# Designing a nanobody against a DUF503 protein

The target is a DUF503 domain-containing protein from Peptococcus.

Target sequence: MTLFYLELQGTLPMAESLKEKRMPLESLKASLKRHYNVSVLEVGDRDKWQVALIGIAGLAGSDAQADRSMDDIINHADLNWPGDIRVQDRIFLL

Starting nanobody, numbered sequentially along its chain: QVQLQESGGGLVAAGGSLRLSCAASGNISSAKVVGWYRQAPGKERELVASITRGDITYYADSVKGRFTISRDNAKNTVYLAMASLKPEDTAVYYCAAVYRKPGATPYSSSGVETYWGQGTQVTVSS

Predicted complex (target, then binder):
Amino acid sequence: MTLFYLELQGTLPMAESLKEKRMPLESLKASLKRHYNVSVLEVGDRDKWQVALIGIAGLAGSDAQADRSMDDIINHADLNWPGDIRVQDRIFLL
Amino acid sequence: QVQLQESGGGLVAAGGSLRLSCAASGNISSAKVVGWYRQAPGKERELVASITRGDITYYADSVKGRFTISRDNAKNTVYLAMASLKPEDTAVYYCAAVYRKPGATPYSSSGVETYWGQGTQVTVSS
């Protein structure tokens, strides 16, 4: 059993208000929770509209499964985020 | 370098319809997001609609149910279908596209570039 933590920075070059940040952020959180067995929170930069810092935690049956899950989550976020996605941290929390 | 050209603007009566086009010189299917903004005189520019590479769409509350964004990768073009137009929709409409810089990945020192069109006027008469 592996506990993992993934931290992503999502930029929002098209956002011109905090409201325009909230829409894609809530959409991504919902889609991640729906497709993956994870908890998702904004963990920093809450007062900035052009960047979101997103923390994602989950469980996997092994380190190998955790790595695959994190890769899938990163690809999902990258495909569906209206801006750049950057991996800030990916770690095992055991 | 990507160039964007809007077309399809004009004068239309209230309740009417228009379709805006945004033709890209670069491969539009690789854009992270393509969107439409509008700016009326004396007002701040606002995001109207956008579509991600994964086909997730976003709409401003003021246009939901009346406007539809779509992408035609074969024609390298993004469209904004506007129905049930109101005088409040009068604005200059701008296309914008966000591309990942060449060689960038989520793991690298990366970034995006945003490209803007010159705008097309939409005027909705009473």

All structures and binding outcomes here are computed predictions, with no affinity measurements behind them.

## The binder's CDR2 beside target Met23

Variant 1. What does methionine in place of the binder's Tyr58 do?

Prediction: The variant ranks higher than the starting design and becomes the best design so far. Both side chains rest against target Met23 and Pro24, a nonpolar patch that flexible methionine may fit more comfortably. Elsewhere, binder Thr52 gains a hydrogen bond to target Asn80, while binder Tyr107 loses one to target Asp71.

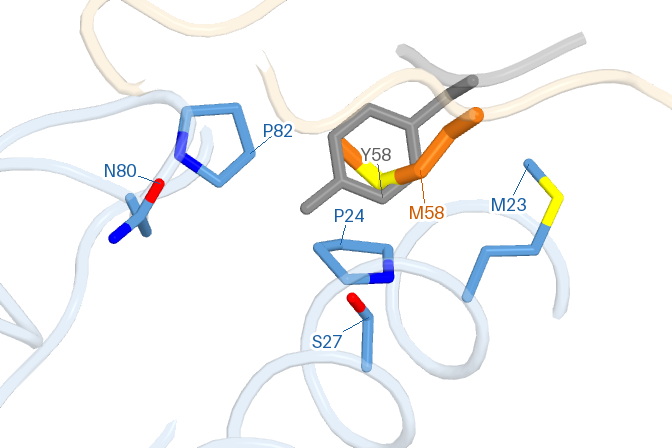
Methionine (orange) in place of binder Tyr58 (gray), with target residues including Met23, Pro24 and Ser27 in blue. Only one of the repeated predictions is pictured each time, with dashes for its possible hydrogen bonds; some don't hold up in repeat predictions, and the text doesn't count them.

## CDR3 along the target's strand

Variant 2. With Met58 carried forward, how does leucine in place of binder Tyr107 fare?

Prediction: It ranks about level with the best design so far and is not kept. Leucine preserves tyrosine's contact with target Val87 but cannot make its hydrogen bond to target Arg90, which suggests that bond is dispensable. Binder Leu47 also loses contact with target Met23.

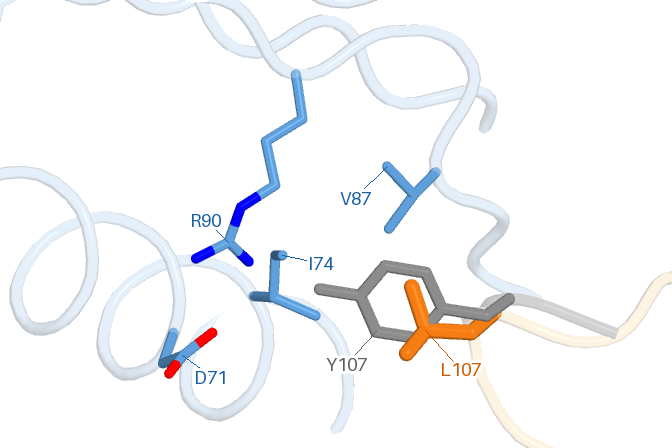
Leucine in place of binder Tyr107, with target Asp71, Ile74, Val87 and Arg90.

Variant 3. What follows from proline in place of binder Gly111?

Prediction: The variant is far less likely to bind, by the model, so glycine stays. Glycine only grazes target Asp84, yet with proline the binder cannot be placed reliably. Proline restricts the backbone and lacks an amide hydrogen, and either feature could disturb this loop.

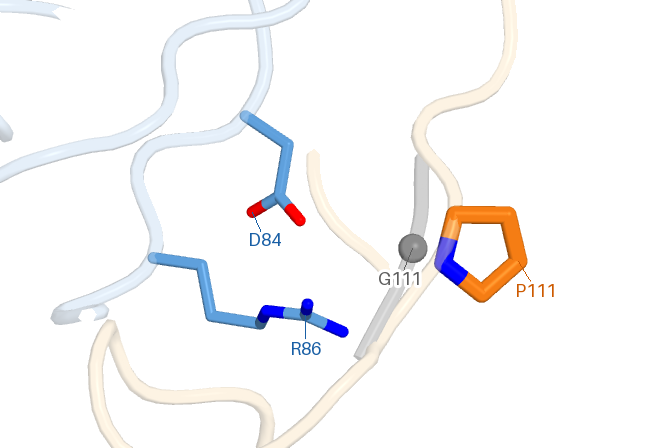
Proline in place of binder Gly111, with target Asp84 and Arg86.

Variant 4. How does the complex respond to glutamate in place of binder Pro106?

Prediction: The substitution is predicted to destabilize the complex greatly and is dropped. Proline nestles against target Ile74, Asp78 and Ile85, and its backbone hydrogen-bonds to that of target Val87. The variant has no dependable pose, plausibly because it brings a negative charge into a largely nonpolar site beside an aspartate.

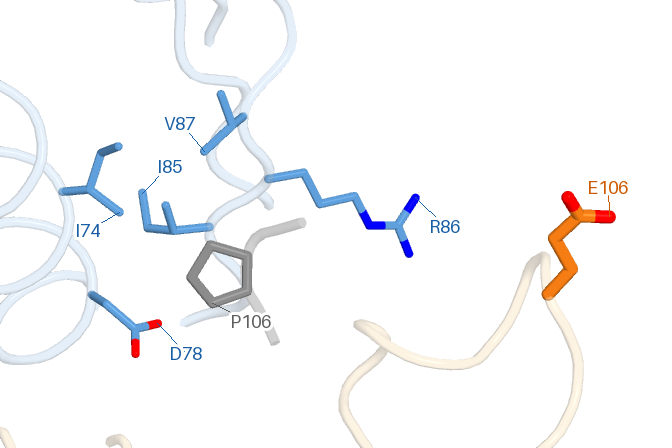
Glutamate in place of binder Pro106, overlaid on the earlier pose with target Ile74, Asp78, Ile85 and Val87.

Variant 5. What about aspartate in place of binder Ser110?

Prediction: This variant ranks lower and is set aside. Serine hydrogen-bonds to target Asp84, whereas the new contacts are uncertain. Repulsion between the two aspartates is a likely cause.

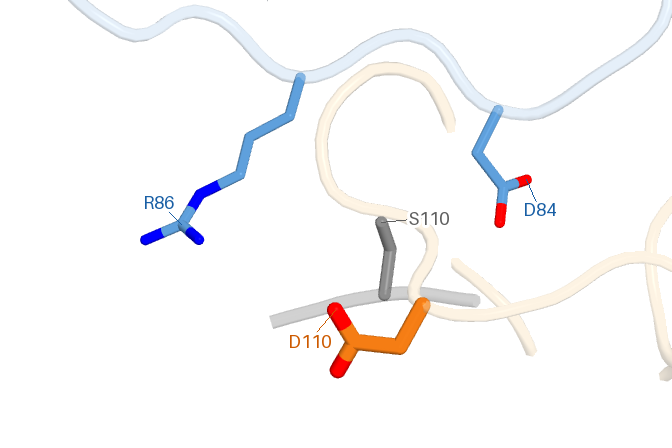
Aspartate in place of binder Ser110, with target Asp84 and Arg86.

## The loops around target Asp78 to Asp84

Variant 6. What happens with isoleucine in place of Thr52 and methionine in place of Tyr59 in the binder?

Prediction: A much weaker binder is expected, and neither substitution is kept. Threonine touches and hydrogen-bonds to target Asn80, while the tyrosine only brushes target Met23. The model finds no trustworthy arrangement for the variant. Losing threonine's hydroxyl may matter, but the two effects cannot be separated.

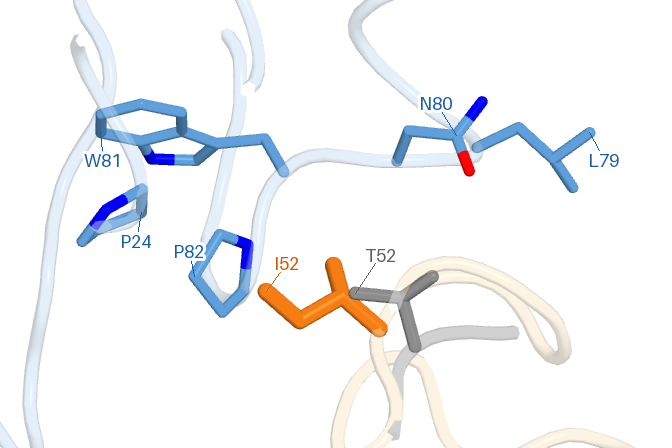
Isoleucine in place of binder Thr52, overlaid on the earlier pose with target Leu79, Asn80 and Pro82.

Variant 7. How does isoleucine in place of binder Pro106 compare?

Prediction: It is predicted to be harmless but no improvement, so proline remains. Isoleucine reproduces the packing against target Ile74, Asp78 and Ile85 and the backbone bond to target Val87. The site seems to need nonpolar character more than proline's ring.

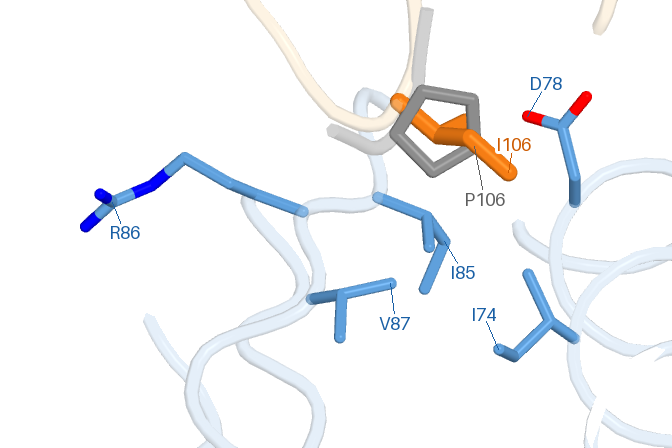
Isoleucine in place of binder Pro106, with target Ile74, Asp78, Ile85 and Val87.

Variant 8. What if the binder has aspartate in place of Lys32 and alanine in place of Val112?

Prediction: The pair ranks far lower and is discarded. Lysine forms a salt bridge with target Asp78 and hydrogen-bonds to the target backbone at Asp78 and Gly83, while valine leans on target Asp84. The variant's placement is unresolved. Charge repulsion from the new aspartate, reduced packing by alanine, or both could be responsible.

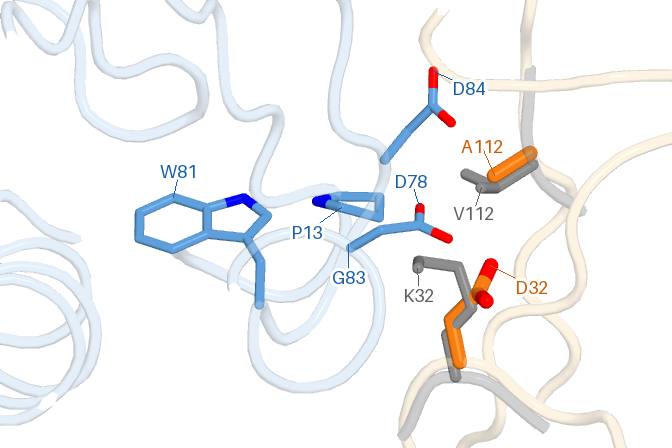
Aspartate in place of binder Lys32 and alanine in place of binder Val112, with target Pro13, Asp78, Gly83 and Asp84.

Variant 9. What is the effect of tyrosine in place of binder Val112?

Prediction: It is predicted to be very harmful, so valine stays. Valine's contact with target Asp84 gives way to an uncertain binding geometry. An aromatic ring may be too bulky to fit against this target loop.

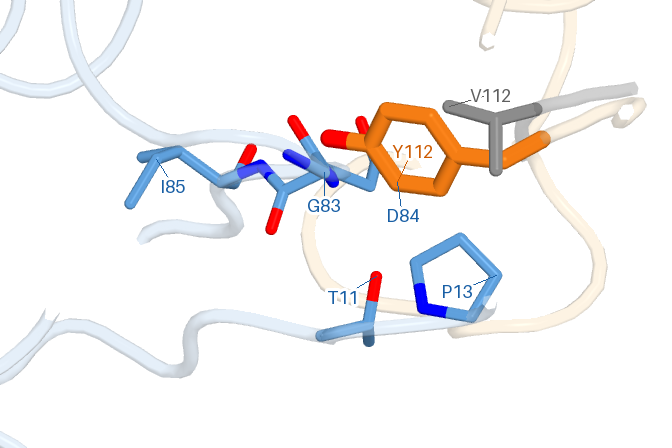
Tyrosine in place of binder Val112, overlaid on the earlier pose with target Pro13, Gly83 and Asp84.

Variant 10. Where does arginine in place of binder Gly54 rank?

Prediction: It ranks far lower than the best design so far and is not adopted. Glycine makes a main-chain hydrogen bond with target Leu79, but the arginine variant settles into no clear position. This close approach may depend on glycine's small size or backbone freedom.

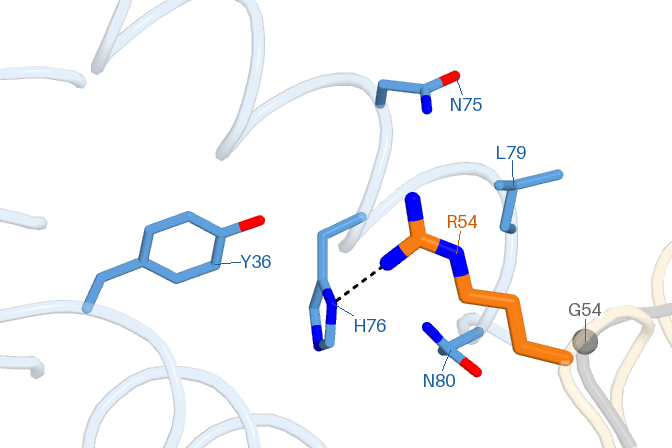
Arginine in place of binder Gly54, with target His76, Leu79 and Asn80.

Variant 11. What comes of glutamine in place of Lys32 and aspartate in place of Gly111 in the binder?

Prediction: Together they are predicted to be harmless, with no gain, and neither is carried forward. Glutamine loses lysine's salt bridge but keeps the hydrogen bonds to the target backbone at Asp78 and Gly83. Binder Arg53 gains a salt bridge and a hydrogen bond with target Asp78, perhaps compensating. Where glycine scarcely met target Asp84, binder Asp111 forms a backbone hydrogen bond to it.

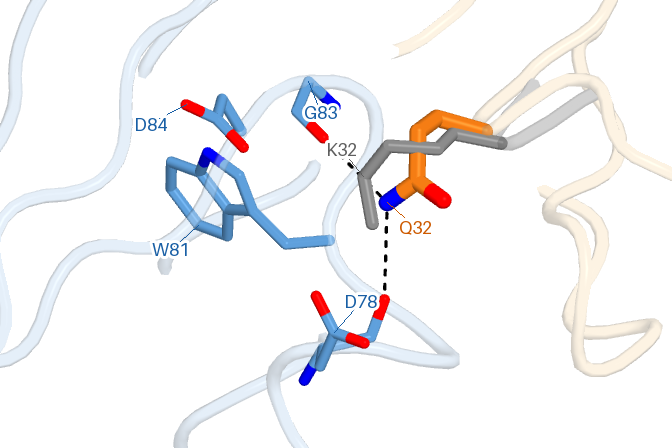
Glutamine in place of binder Lys32, with target Asp78, Trp81, Gly83 and Asp84.

Variant 12. How does the binder fare with alanine in place of Val33 and phenylalanine in place of Ser110?

Prediction: It is expected to be a much stronger binder and becomes the best design so far. Alanine touches target Pro82, as valine does. Phenylalanine gives up serine's hydrogen bond to target Asp84 and finds no lasting partner, while binder Ser109 gains contact with target Arg86. These contacts do not explain so large a gain, and neither substitution can be credited alone.

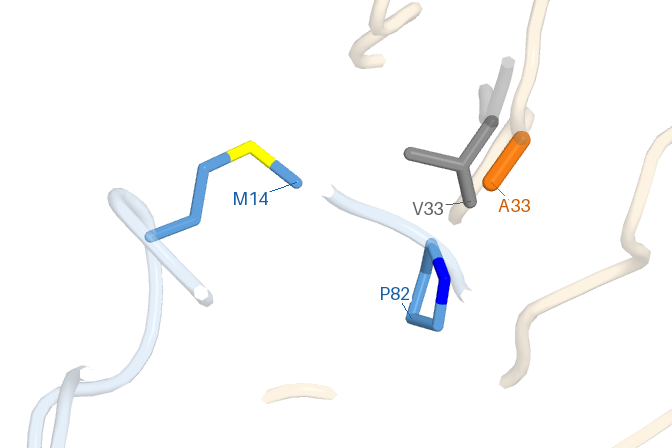
Alanine in place of binder Val33, with target Met14 and Pro82.

## Target Leu79 and the surrounding surface

Variant 13. With Ala33 and Phe110 now in the binder, what do asparagine in place of Gly54 and methionine in place of Ala96 do?

Prediction: They are predicted to destabilize the complex severely, and both are dropped. Asparagine keeps the backbone bond with target Leu79 and adds packing against it. Methionine, like alanine, hardly reaches target Met14, and binder Thr114 loses its contact there. These modest changes leave the large loss unexplained, though strain from replacing glycine is one possibility.

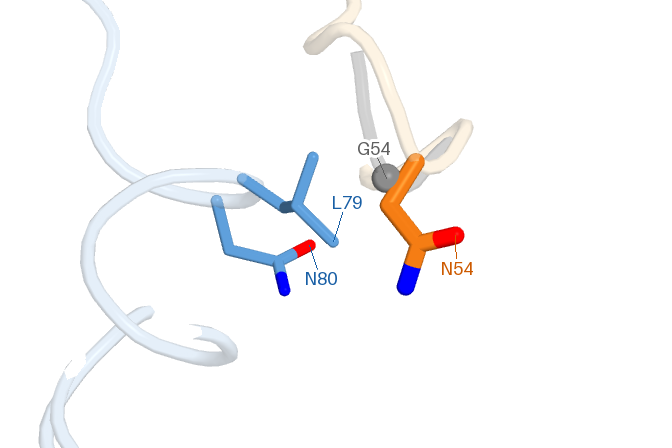
Asparagine in place of binder Gly54, with target Leu79 and Asn80.

Variant 14. What does phenylalanine in place of binder Gly54 do?

Prediction: By the model, this variant is much less likely to bind, and glycine is retained. The pose that holds glycine's backbone against target Leu79 is no longer predicted with confidence. Charged, polar and aromatic replacements all appear in far lower-ranking variants, which suggests a need for glycine itself.

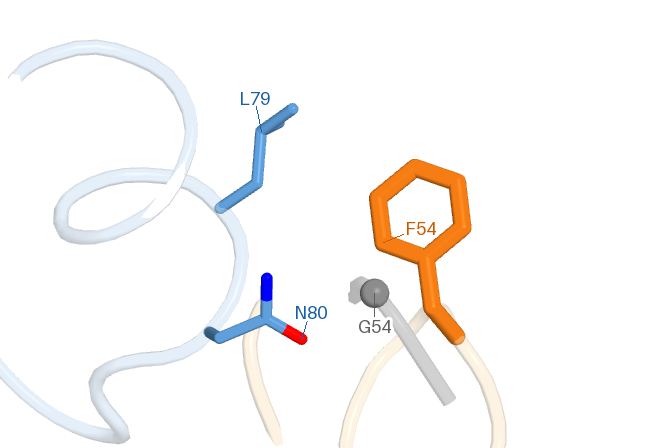
Phenylalanine in place of binder Gly54, with target Leu79 and Asn80.

Variant 15. What results from glutamate in place of binder Arg53?

Prediction: The substitution is predicted to be helpful and joins the best design so far. Both residues lie against target Leu79 and share a backbone hydrogen bond with it. Binder Phe110 takes over the contact with target Arg86 from binder Ser109. Hydrogen bonds are lost between binder Ser109 and target Asp84, and between binder Leu47 and target Glu20. The contacts give no clear reason why reversing the charge helps.

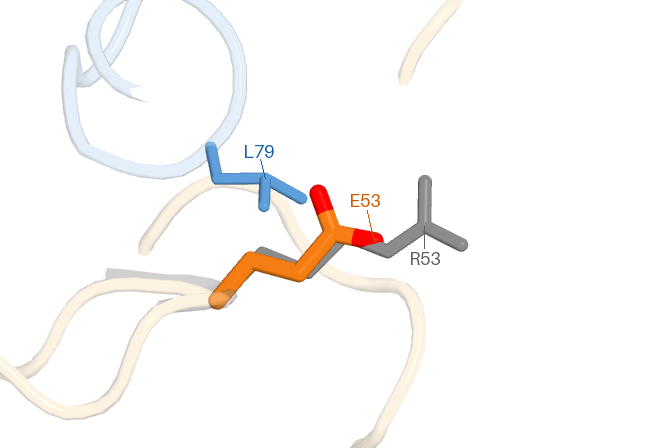
Glutamate in place of binder Arg53, with target Leu79.

Variant 16. Keeping Glu53, how does the binder respond to threonine in place of Met58 and leucine in place of Pro106?

Prediction: It ranks about the same, and neither substitution is kept. Methionine spans target Met23, Pro24 and Ser27, whereas threonine touches Met23 and hydrogen-bonds to Ser27. Leucine retains proline's packing against target Ile74 and Asp78, but loses the contact with target Ile85 and the backbone bond to target Val87. Binder Ile56 newly meets target Ser31, so gains may offset losses.

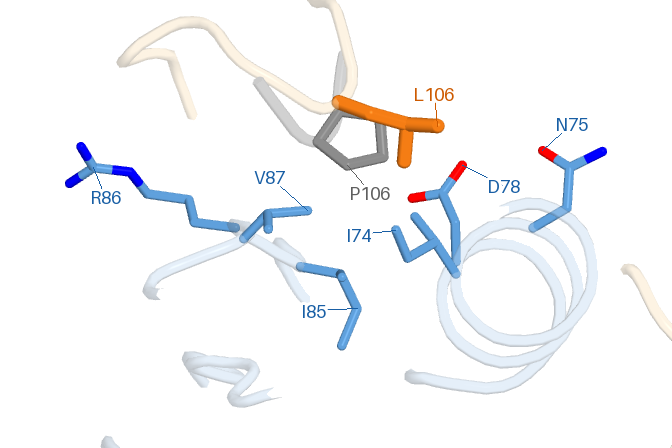
Leucine in place of binder Pro106, with target Ile74, Asp78, Ile85 and Val87.

## The whole interface

The best design overall is variant 15, which carries Ala33, Glu53, Met58 and Phe110. It ranks far higher than the start, and its interface is predicted with confidence.

Final sequence: QVQLQESGGGLVAAGGSLRLSCAASGNISSAKAVGWYRQAPGKERELVASITEGDITMYADSVKGRFTISRDNAKNTVYLAMASLKPEDTAVYYCAAVYRKPGATPYSSFGVETYWGQGTQVTVSS

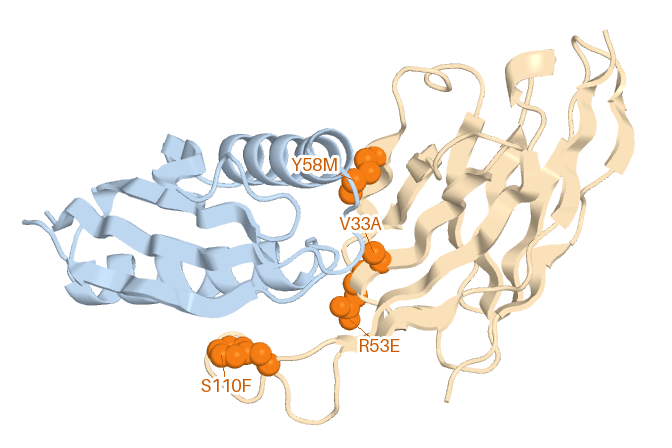
The whole final complex, with the target pale blue, the binder pale orange and side chains that differ from the start as orange spheres.

At the center of the interface, the predictions favor a hydrogen-bond donor at binder position 32, facing target Asp78 and Gly83. They favor glycine at binder position 54 beside target Leu79, and possibly threonine's hydroxyl at 52 for target Asn80. Along the target's strand, they favor a nonpolar residue at binder position 106 and a side chain at 107 that can cover target Val87. Compact Val112 and flexible Met58 also suit the binder. Its framework contributes Tyr37 and Trp116 against target Met14, and Arg45 in salt bridges with target Glu16 and Glu20, though no variant tests these.

The predictions also favor binder Glu53, and Ala33 together with Phe110, for reasons the contacts leave open. In the binder, they argue against replacing Gly54, against acidic residues at 106, 110 and probably 32, and against proline at 111 or a bulky ring at 112.